Side-chain choices for a minibinder against a type II haloacid dehalogenase

This site on a type II haloacid dehalogenase from leotiomyceta posed a problem of mixed chemistry. Its largely helical surface interspersed nonpolar side chains with serines, threonines and charges, so a binder had to cover the greasy patches without stranding polar groups away from water. The structures and binding outcomes described here were all computational predictions, not experimental measurements.

Target sequence: MNTMKSKMSKGIVLAFDVYGTLLSTQSIADKLASHFGGDTAKTIATSWRRYQLEYTWRMNSMGQYEDFSKVTQRSLKHALHESKVSLNDEQTTDMMKSYDSLTCFPDIDRTMKSLHTAPDIKAVIFSNGTHSMVSSSINNSPDLSKHAKSFEDVVVVEEVKKYKPHPDVYYHLAKKVGKDTSDSKQMEQVWVVSGNPFDIVGARAVGMNAIWVDRMGIGWQDSMVEGAKGRPTEVVKTLDSVVTSVMSTHSDELTSQWREMHGEREKNPKEVPPSKV

Starting binder sequence: MTKREKKLYKELKEKQRVLKERWISKFNKLKEKYKGMEDSPFDFDDEHEEIMEENIEELMELLEEKNEKKIAE

Predicted starting complex, target first:
């Protein structure tokens, strides 16, 4: 076969969430501790992340949008008020810069090496962050920056001005990676990889596959949507198994595509389904 | 072994062969394509090959487990 067809399995896409999936938002507690002490810093960091996400959901509900950098700064103010402390403008600016260099989870390097070896899987970033925030985080964070070129695109919700888990952001992702959103088989080729349960539920609701990364080992708890569409396609404790899970799920299609590329005919005549013209 | 079981075993072995061949083929093509390139997105070393071998083994185990369930049905 001298000519490759567009039927190759290059259609499998891993769309990686950033904050809480590739990058830990808990790493800023040390910076907060220099201002407020360790216990207070841990409380503020936890509340900051909680309100950051809550603000995005409330923005969606109100039919409004502000970019993620403003949401992040305002949710910091909320967490500080709740703890009855404050930062001056210079300290706030410095704190916001810490989002440019968040610490990776320890499994990223091995996962990206696994992805590099795997056939016909594309990786993209899919994030609530602004393009500027996400690009800075990828390029400046330890251990993630060396893999920046391995992500073929950075897909951000800023482009549609709605936050996860709004269905428009998942349809936007699908279109950016070349999928026909009316074709359920093409939607199933998109895999959202996320530590955030709401992101899993959002992806599943539009017909994508989703891998939940259970970083804390707590098991799936989200109960908003009943049935299979309210649950991850796969649950992993680390990213180590993501590539093999995807390969296993698509094994029949990958086998058939490989045979077509190499001119092989199906060799199991008794079990071949009746063909249609 | 029954006729059904023999067919499922043959399907398992064929999937194992094809997916292993595909994985190794892609790795070798990328390794050759980016050999010596300064701006390569890949920095291929012995660790990449070791990870590929472990991933292939893991995939083979997943596929075998799936077929064992089908055979037991």
């Amino acid at each position: 076969m001298n000519t490759m067809k567009s039927k190759m399995s290059k259609g499998i896409v891993l769309a990686f969430d950033v904050y809480g999936t590739l990058l830990s938002t808990q790493s800023i507690a040390d910076k907060l501790a220099s201002h407020f002490g360790g216990d207070t810093a841990k409380t503020i960091a936890t509340s900051w992340r909680r309100y950051q996400l809550e603000y995005t959901w409330r923005m969606n509900s109100m039919g409004q949008y502000e970019d993620f950098s403003k949401v992040t700064q305002r949710s910091l103010k909320h967490a500080l008020h709740e703890s009855k402390v404050s930062l001056n403008d210079e300290q706030t600016t410095d704190m916001m810069k810490s989002y440019d260099s968040l610490t990776c989870f320890p499994d990223i390097d091995r996962t990206m090496k696994s992805l590099h070896t795997a056939p016909d899987i594309k990786a993209v970033i899919f994030s609530n962050g602004t393009h500027s925030m996400v690009s800075s985080s990828i390029n400046n964070s330890p251990d993630l920056s060396k893999h920046a070129k391995s992500f073929e695109d950075v897909v951000v919700v800023e482009e549609v001005k709605k936050y996860k888990p709004h269905p428009d952001v998942y349809y936007h992702l699908a279109k950016k990676v070349g999928k026909d959103t009316s074709d359920s088989k093409q939607m199933e080729q998109v895999w959202v990889v996320s530590g955030n349960p709401f992101d899993i539920v959002g992806a599943r609701a539009v017909g994508m596959n989703a891998i939940w990364v259970d970083r804390m080992g707590i098991g799936w708890q989200d109960s908003m949507v009943e049935g299979a569409k309210g649950r991850p396609t796969e649950v992993v404790k680390t990213l180590d198994s993501v590539v093999t899970s995807v390969m296993s799920t698509h094994s029949d299609e990958l086998t058939s595509q490989w045979r077509e590329m190499h001119g092989e005919r199906e060799k199991n005549p008794k079990e071949v389904p009746p063909s249609k013209v | 072994m029954t006729k059904r079981e023999k067919k499922l075993y043959k399907e398992l072995k064929e999937k194992q062969r094809v997916l292993k061949e595909r994985w190794i083929s892609k790795f070798n093509k990328l390794k050759e394509k980016y050999k010596g390139m300064e701006d390569s997105p890949f920095d291929f070393d012995d660790e990449h090959e070791e990870i590929m071998e472990e991933n292939i083994e893991e995939l083979m185990e997943l596929l075998e487990e799936k077929n064992e369930k089908k055979i037991a049905e």

The 73-residue binder met the target with two helices and their connecting loop. On the first helix, V18 lay against target T255 and W258, while W23 reached from target T117 to M247. Loop residue F42 rested on target H116, and the second helix ran past target K113, T244 and S248. Each mutant was made from, and compared with, the best design so far, called the incumbent.

The loop mutation D43A scored far below the starting design. Binder D43 had no persistent contact with the target, and the mutant could not be placed reliably, so contacts did not explain the loss. The aspartate may have helped set the shape of the loop.

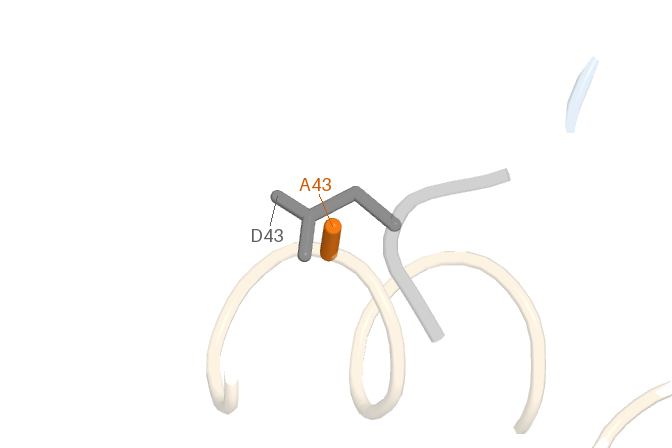
D43A overlaid on the earlier pose, with the old side chain gray, the new one orange, and no target residue (blue in other close-ups) near enough to draw. These views use one predicted model apiece and draw its polar contacts as dashes; the text follows the consensus of the predictions, so the two can differ.

Combining V18I in the first helix with D43A was predicted to be severely damaging. The valine had packed against target T255 and W258, but no dependable model showed where the isoleucine went. Since D43A had done badly alone, this pair said little about position 18.

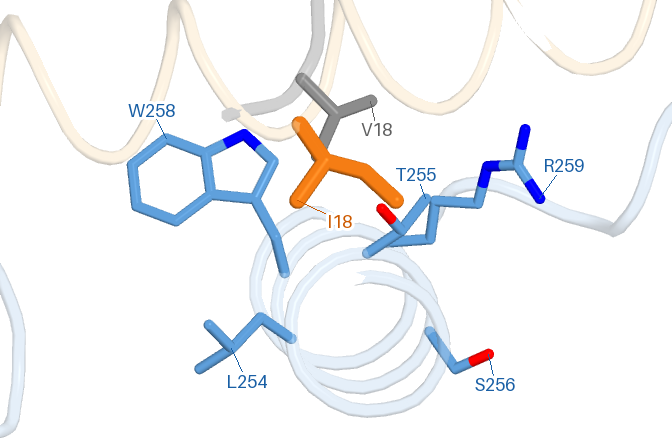
V18I overlaid on the earlier pose, beside target L254, T255, S256, W258 and R259.

F42L, in the loop, was far inferior by the score. The phenylalanine had leaned on target H116, and with leucine the binding arrangement became uncertain. Leucine is hydrophobic too, so the result suggested that the size or flat face of the ring mattered.

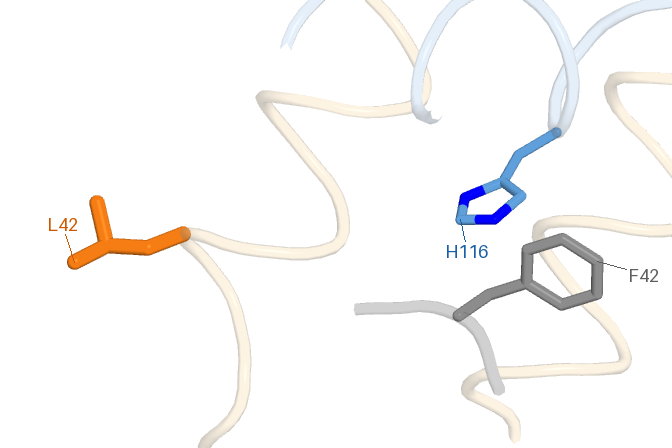
F42L and target H116, shown in the earlier pose.

The loop pair D39N and F42D was predicted to be very harmful. Binder D39 had no regular partner on the target, whereas F42D replaced the ring against target H116 with a small, strongly hydrated carboxylate. No convincing complex emerged. Losing the ring was a plausible cause, though the two mutations were not separated.

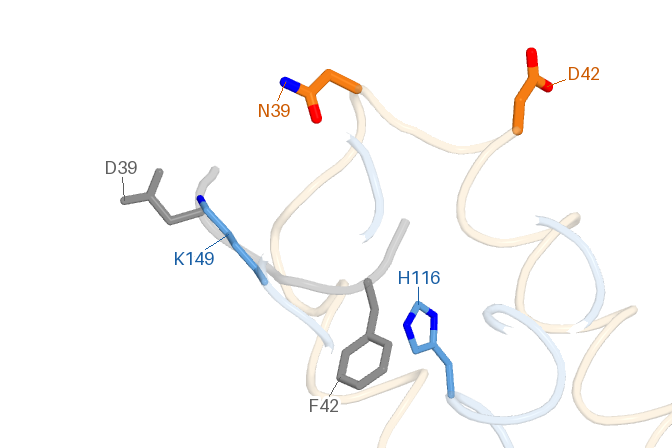
F42D and D39N overlaid on the earlier pose, with target H116 and K149.

With F42Q in the loop and L59R in the second helix, the modelled interface deteriorated sharply. F42 had covered target H116, and L59 had sat against target M247 and S248. Both sites received flexible polar side chains, and either change could have explained why the binder no longer had a well-defined position.

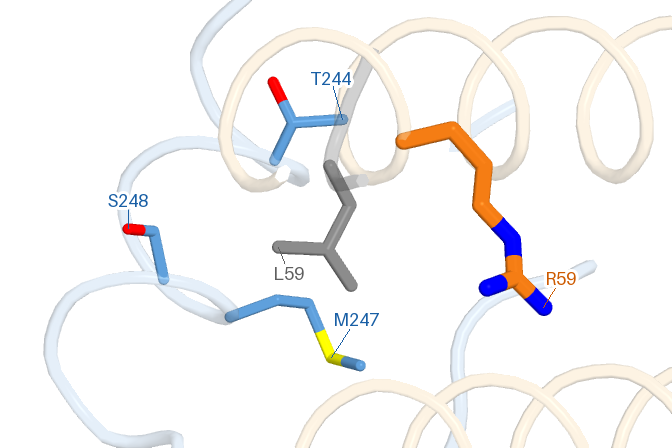
L59R in the earlier pose, near target T244, M247 and S248.

Pairing F27V in the first helix with L59R scored far below the incumbent. Valine shortened a side chain that had reached target T117, while arginine introduced a charge where leucine had met target M247. The new contacts could not be modelled with confidence, and neither mutation could be blamed alone.

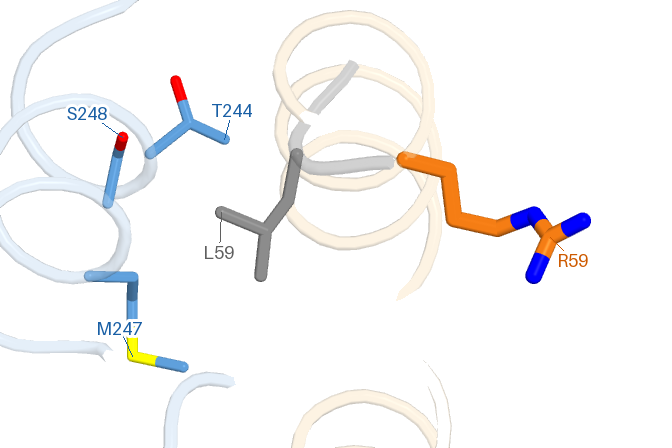
L59R from this double mutant, overlaid on the earlier pose beside target T244, M247 and S248.

K66S, late in the second helix, was predicted to be strongly damaging. The lysine had hydrogen-bonded to both the backbone and the side chain of target S248. Serine was probably too short to span that gap, although the mutant gave no trustworthy structure in which to check.

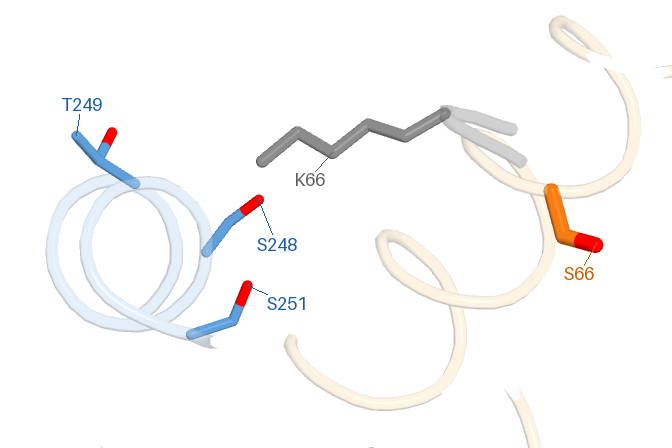
K66S in the earlier pose, with target S248, T249 and S251.

V18I on its own was far superior by the score and became the incumbent. Isoleucine kept the packing against target T255 and W258 and extended it to R259, suggesting that one extra carbon filled the space better. Nearby, binder R22 gained packing against target L254 and a hydrogen bond to Q257, and binder K26 met target D120, while binder W23 lost its packing with target T117 and P119. The earlier failure of V18I with D43A now pointed to the alanine.

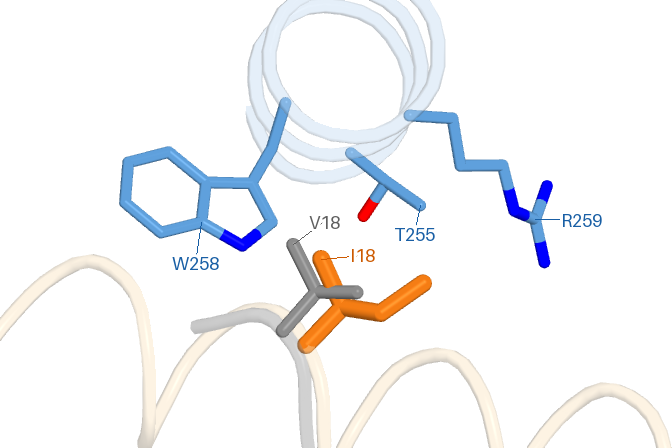
V18I with target T255, W258 and R259.

On this new background, the loop mutation P41Q was predicted to be highly harmful. The proline had only grazed target H116, K149 and S150, and the glutamine variant had no reliable placement. Such light contacts hardly explained the drop, but proline restricts the backbone and may have held its neighbor F42 in position.

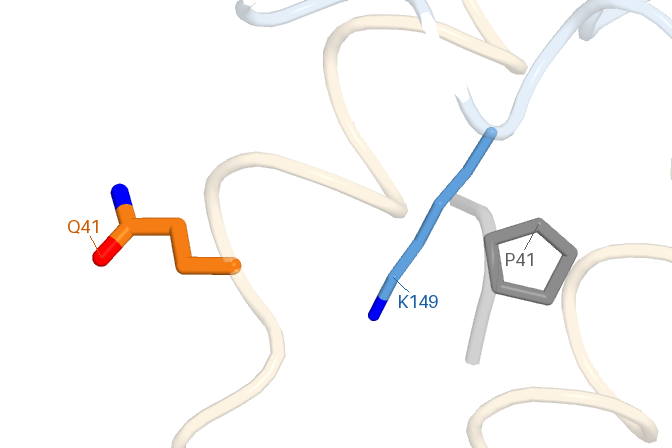
P41Q overlaid on the earlier pose, near target K149.

L59H, in the second helix, scored far below the incumbent. Like leucine, histidine packed against target M247 and S248, and it added hydrogen bonds to their backbones and to target S251. However, the binder shifted, losing the bond from its R22 to target Q257 and the packing of its F44 against target H116. The new polar contacts apparently came at the cost of the overall fit.

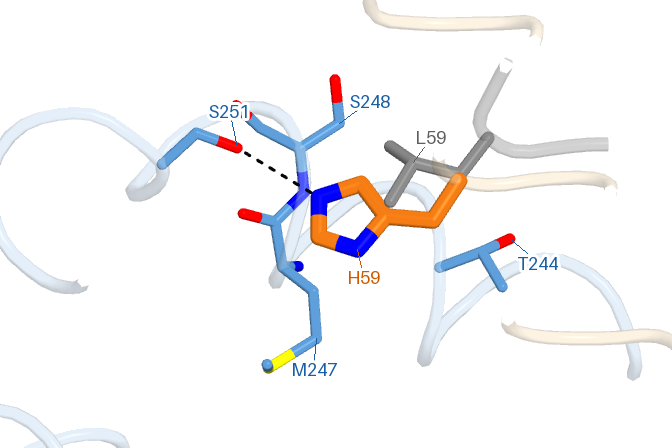
L59H among target T244, M247, S248 and S251.

F27H and H48R, one on each helix, were together greatly inferior by the score. In the incumbent, F27 had touched target T117, while H48 had nestled against target K113, H116 and T117 and hydrogen-bonded to H116. The mutant's contacts remained unresolved. Arginine may have been repelled by target K113, or the more polar ring at binder position 27 may have packed poorly.

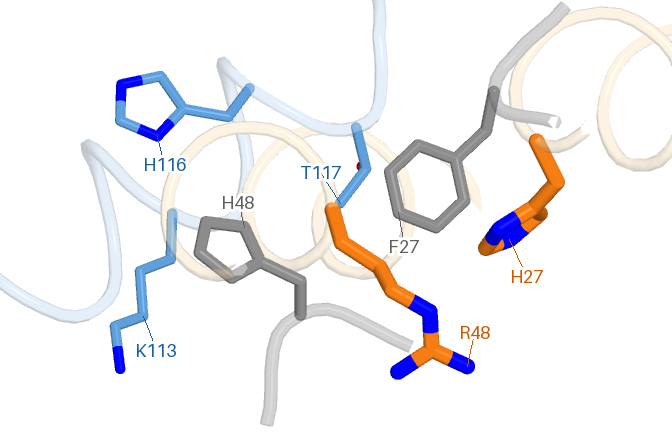
H48R and F27H in the earlier pose, with target K113, H116 and T117.

With F42N, the modelled interface deteriorated badly. A short amide replaced the loop's ring against target H116, and no credible bound arrangement was found. Together with F42L, this suggested that neither a polar nor an aliphatic side chain readily stood in for the aromatic one.

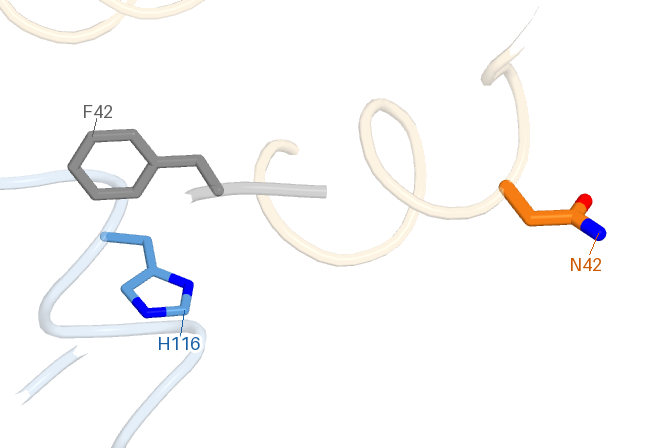
F42N overlaid on the earlier pose, beside target H116.

The adjacent loop mutations D43A and F44V were predicted to be advantageous, and both joined V18I in the incumbent. Binder position 43, previously without a steady contact, now brushed target H116. At position 44, the phenylalanine's packing against H116 gave way to light contact with target H116 and T117. Binder K15 gained packing and a hydrogen bond with target S251, binder R22 traded packing against target L254 for P119, and binder K26 lost its packing with target P119 and D120.

This mutant differed from the poorly scoring combination of V18I and D43A only by F44V, so the valine made the difference when alanine was present. Perhaps the smaller side chain let the altered loop settle differently. F44V was never tried without D43A.

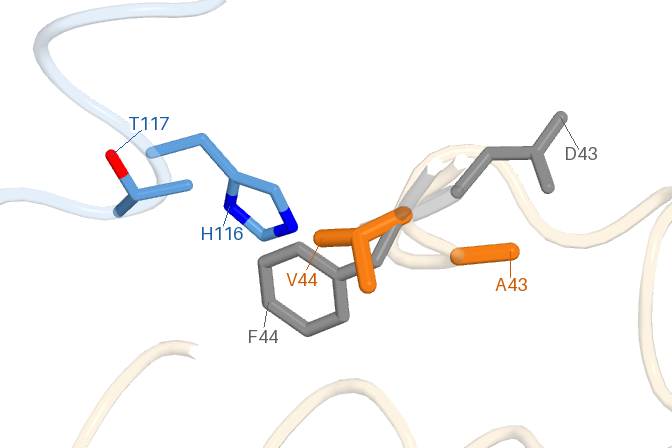
F44V and D43A with target H116 and T117.

E47A with H48F, both in the second helix, scored far below the new incumbent. E47 had formed a salt bridge with target K113 despite lying near the like charge of target D109, and H48 had packed against target K113 and T117. The mutant could not be positioned with any certainty. Any relief from repulsion was presumably outweighed by the missing salt bridge, the bulkier ring, or both.

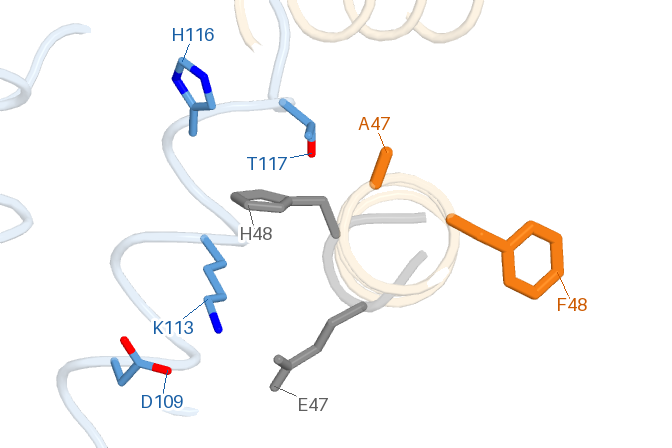
E47A and H48F in the earlier pose, with target D109, K113, H116 and T117.

R22W in the first helix with H48D in the second was predicted to be tolerated, scoring about level with the incumbent, which was retained. Tryptophan gave up the arginine's salt bridge to target D120 and its hydrogen bonds to Q257 and the L254 backbone, instead lying across target P119, D120, L254, W258 and M261. Aspartate only skimmed target K113, where histidine had packed against K113 and T117. Binder L30 and L63 gained packing with target T117 and S248 respectively, while binder K15 lost its hydrogen bond to target S251 and binder E47 its packing with target K113. Gains may have offset losses, but neither mutation was isolated.

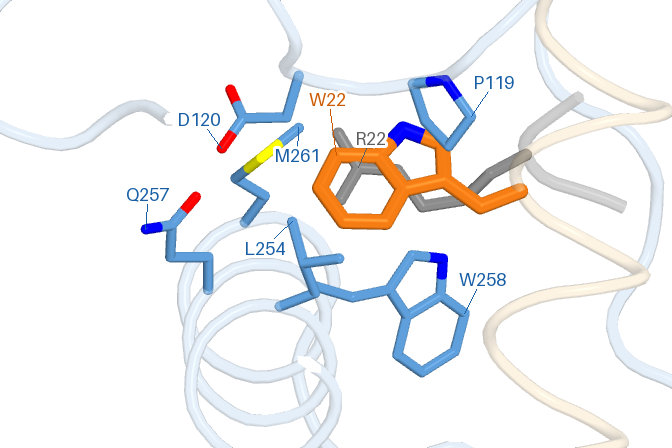
R22W with target P119, D120, L254, Q257, W258 and M261.

The best design overall carried V18I, D43A and F44V. It scored far above the start, and its interface was predicted with confidence.

Final binder sequence: MTKREKKLYKELKEKQRILKERWISKFNKLKEKYKGMEDSPFAVDDEHEEIMEENIEELMELLEEKNEKKIAE

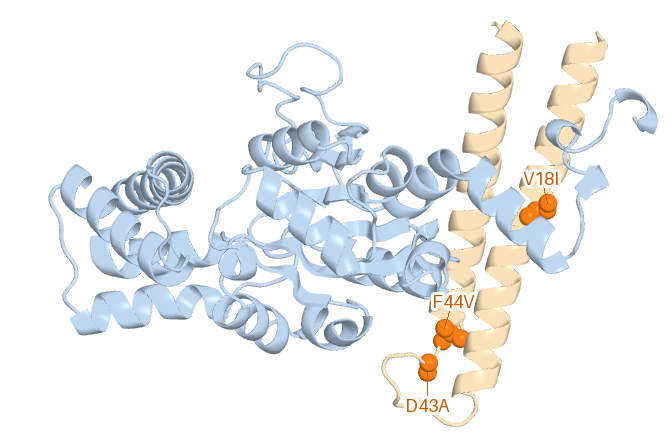
The final complex, with the target pale blue, the binder pale orange, and the side chains changed by V18I, D43A and F44V as orange spheres.

For this target, the predictions favored a binder with isoleucine at 18 against target T255, W258 and R259, phenylalanine at 42 against target H116, and leucine at 59 against target M247 and S248. They also favored proline at 41 and a lysine at 66 long enough to reach target S248. The best model retained binder W23 near target T117 and M247, binder H48 against target K113 and T117, and salt bridges from binder R22 and E47 to target D120 and K113, though none of those binder residues was varied alone. The predictions argued against removing the ring at 42, making 59 polar, shortening 66, or introducing D43A without F44V.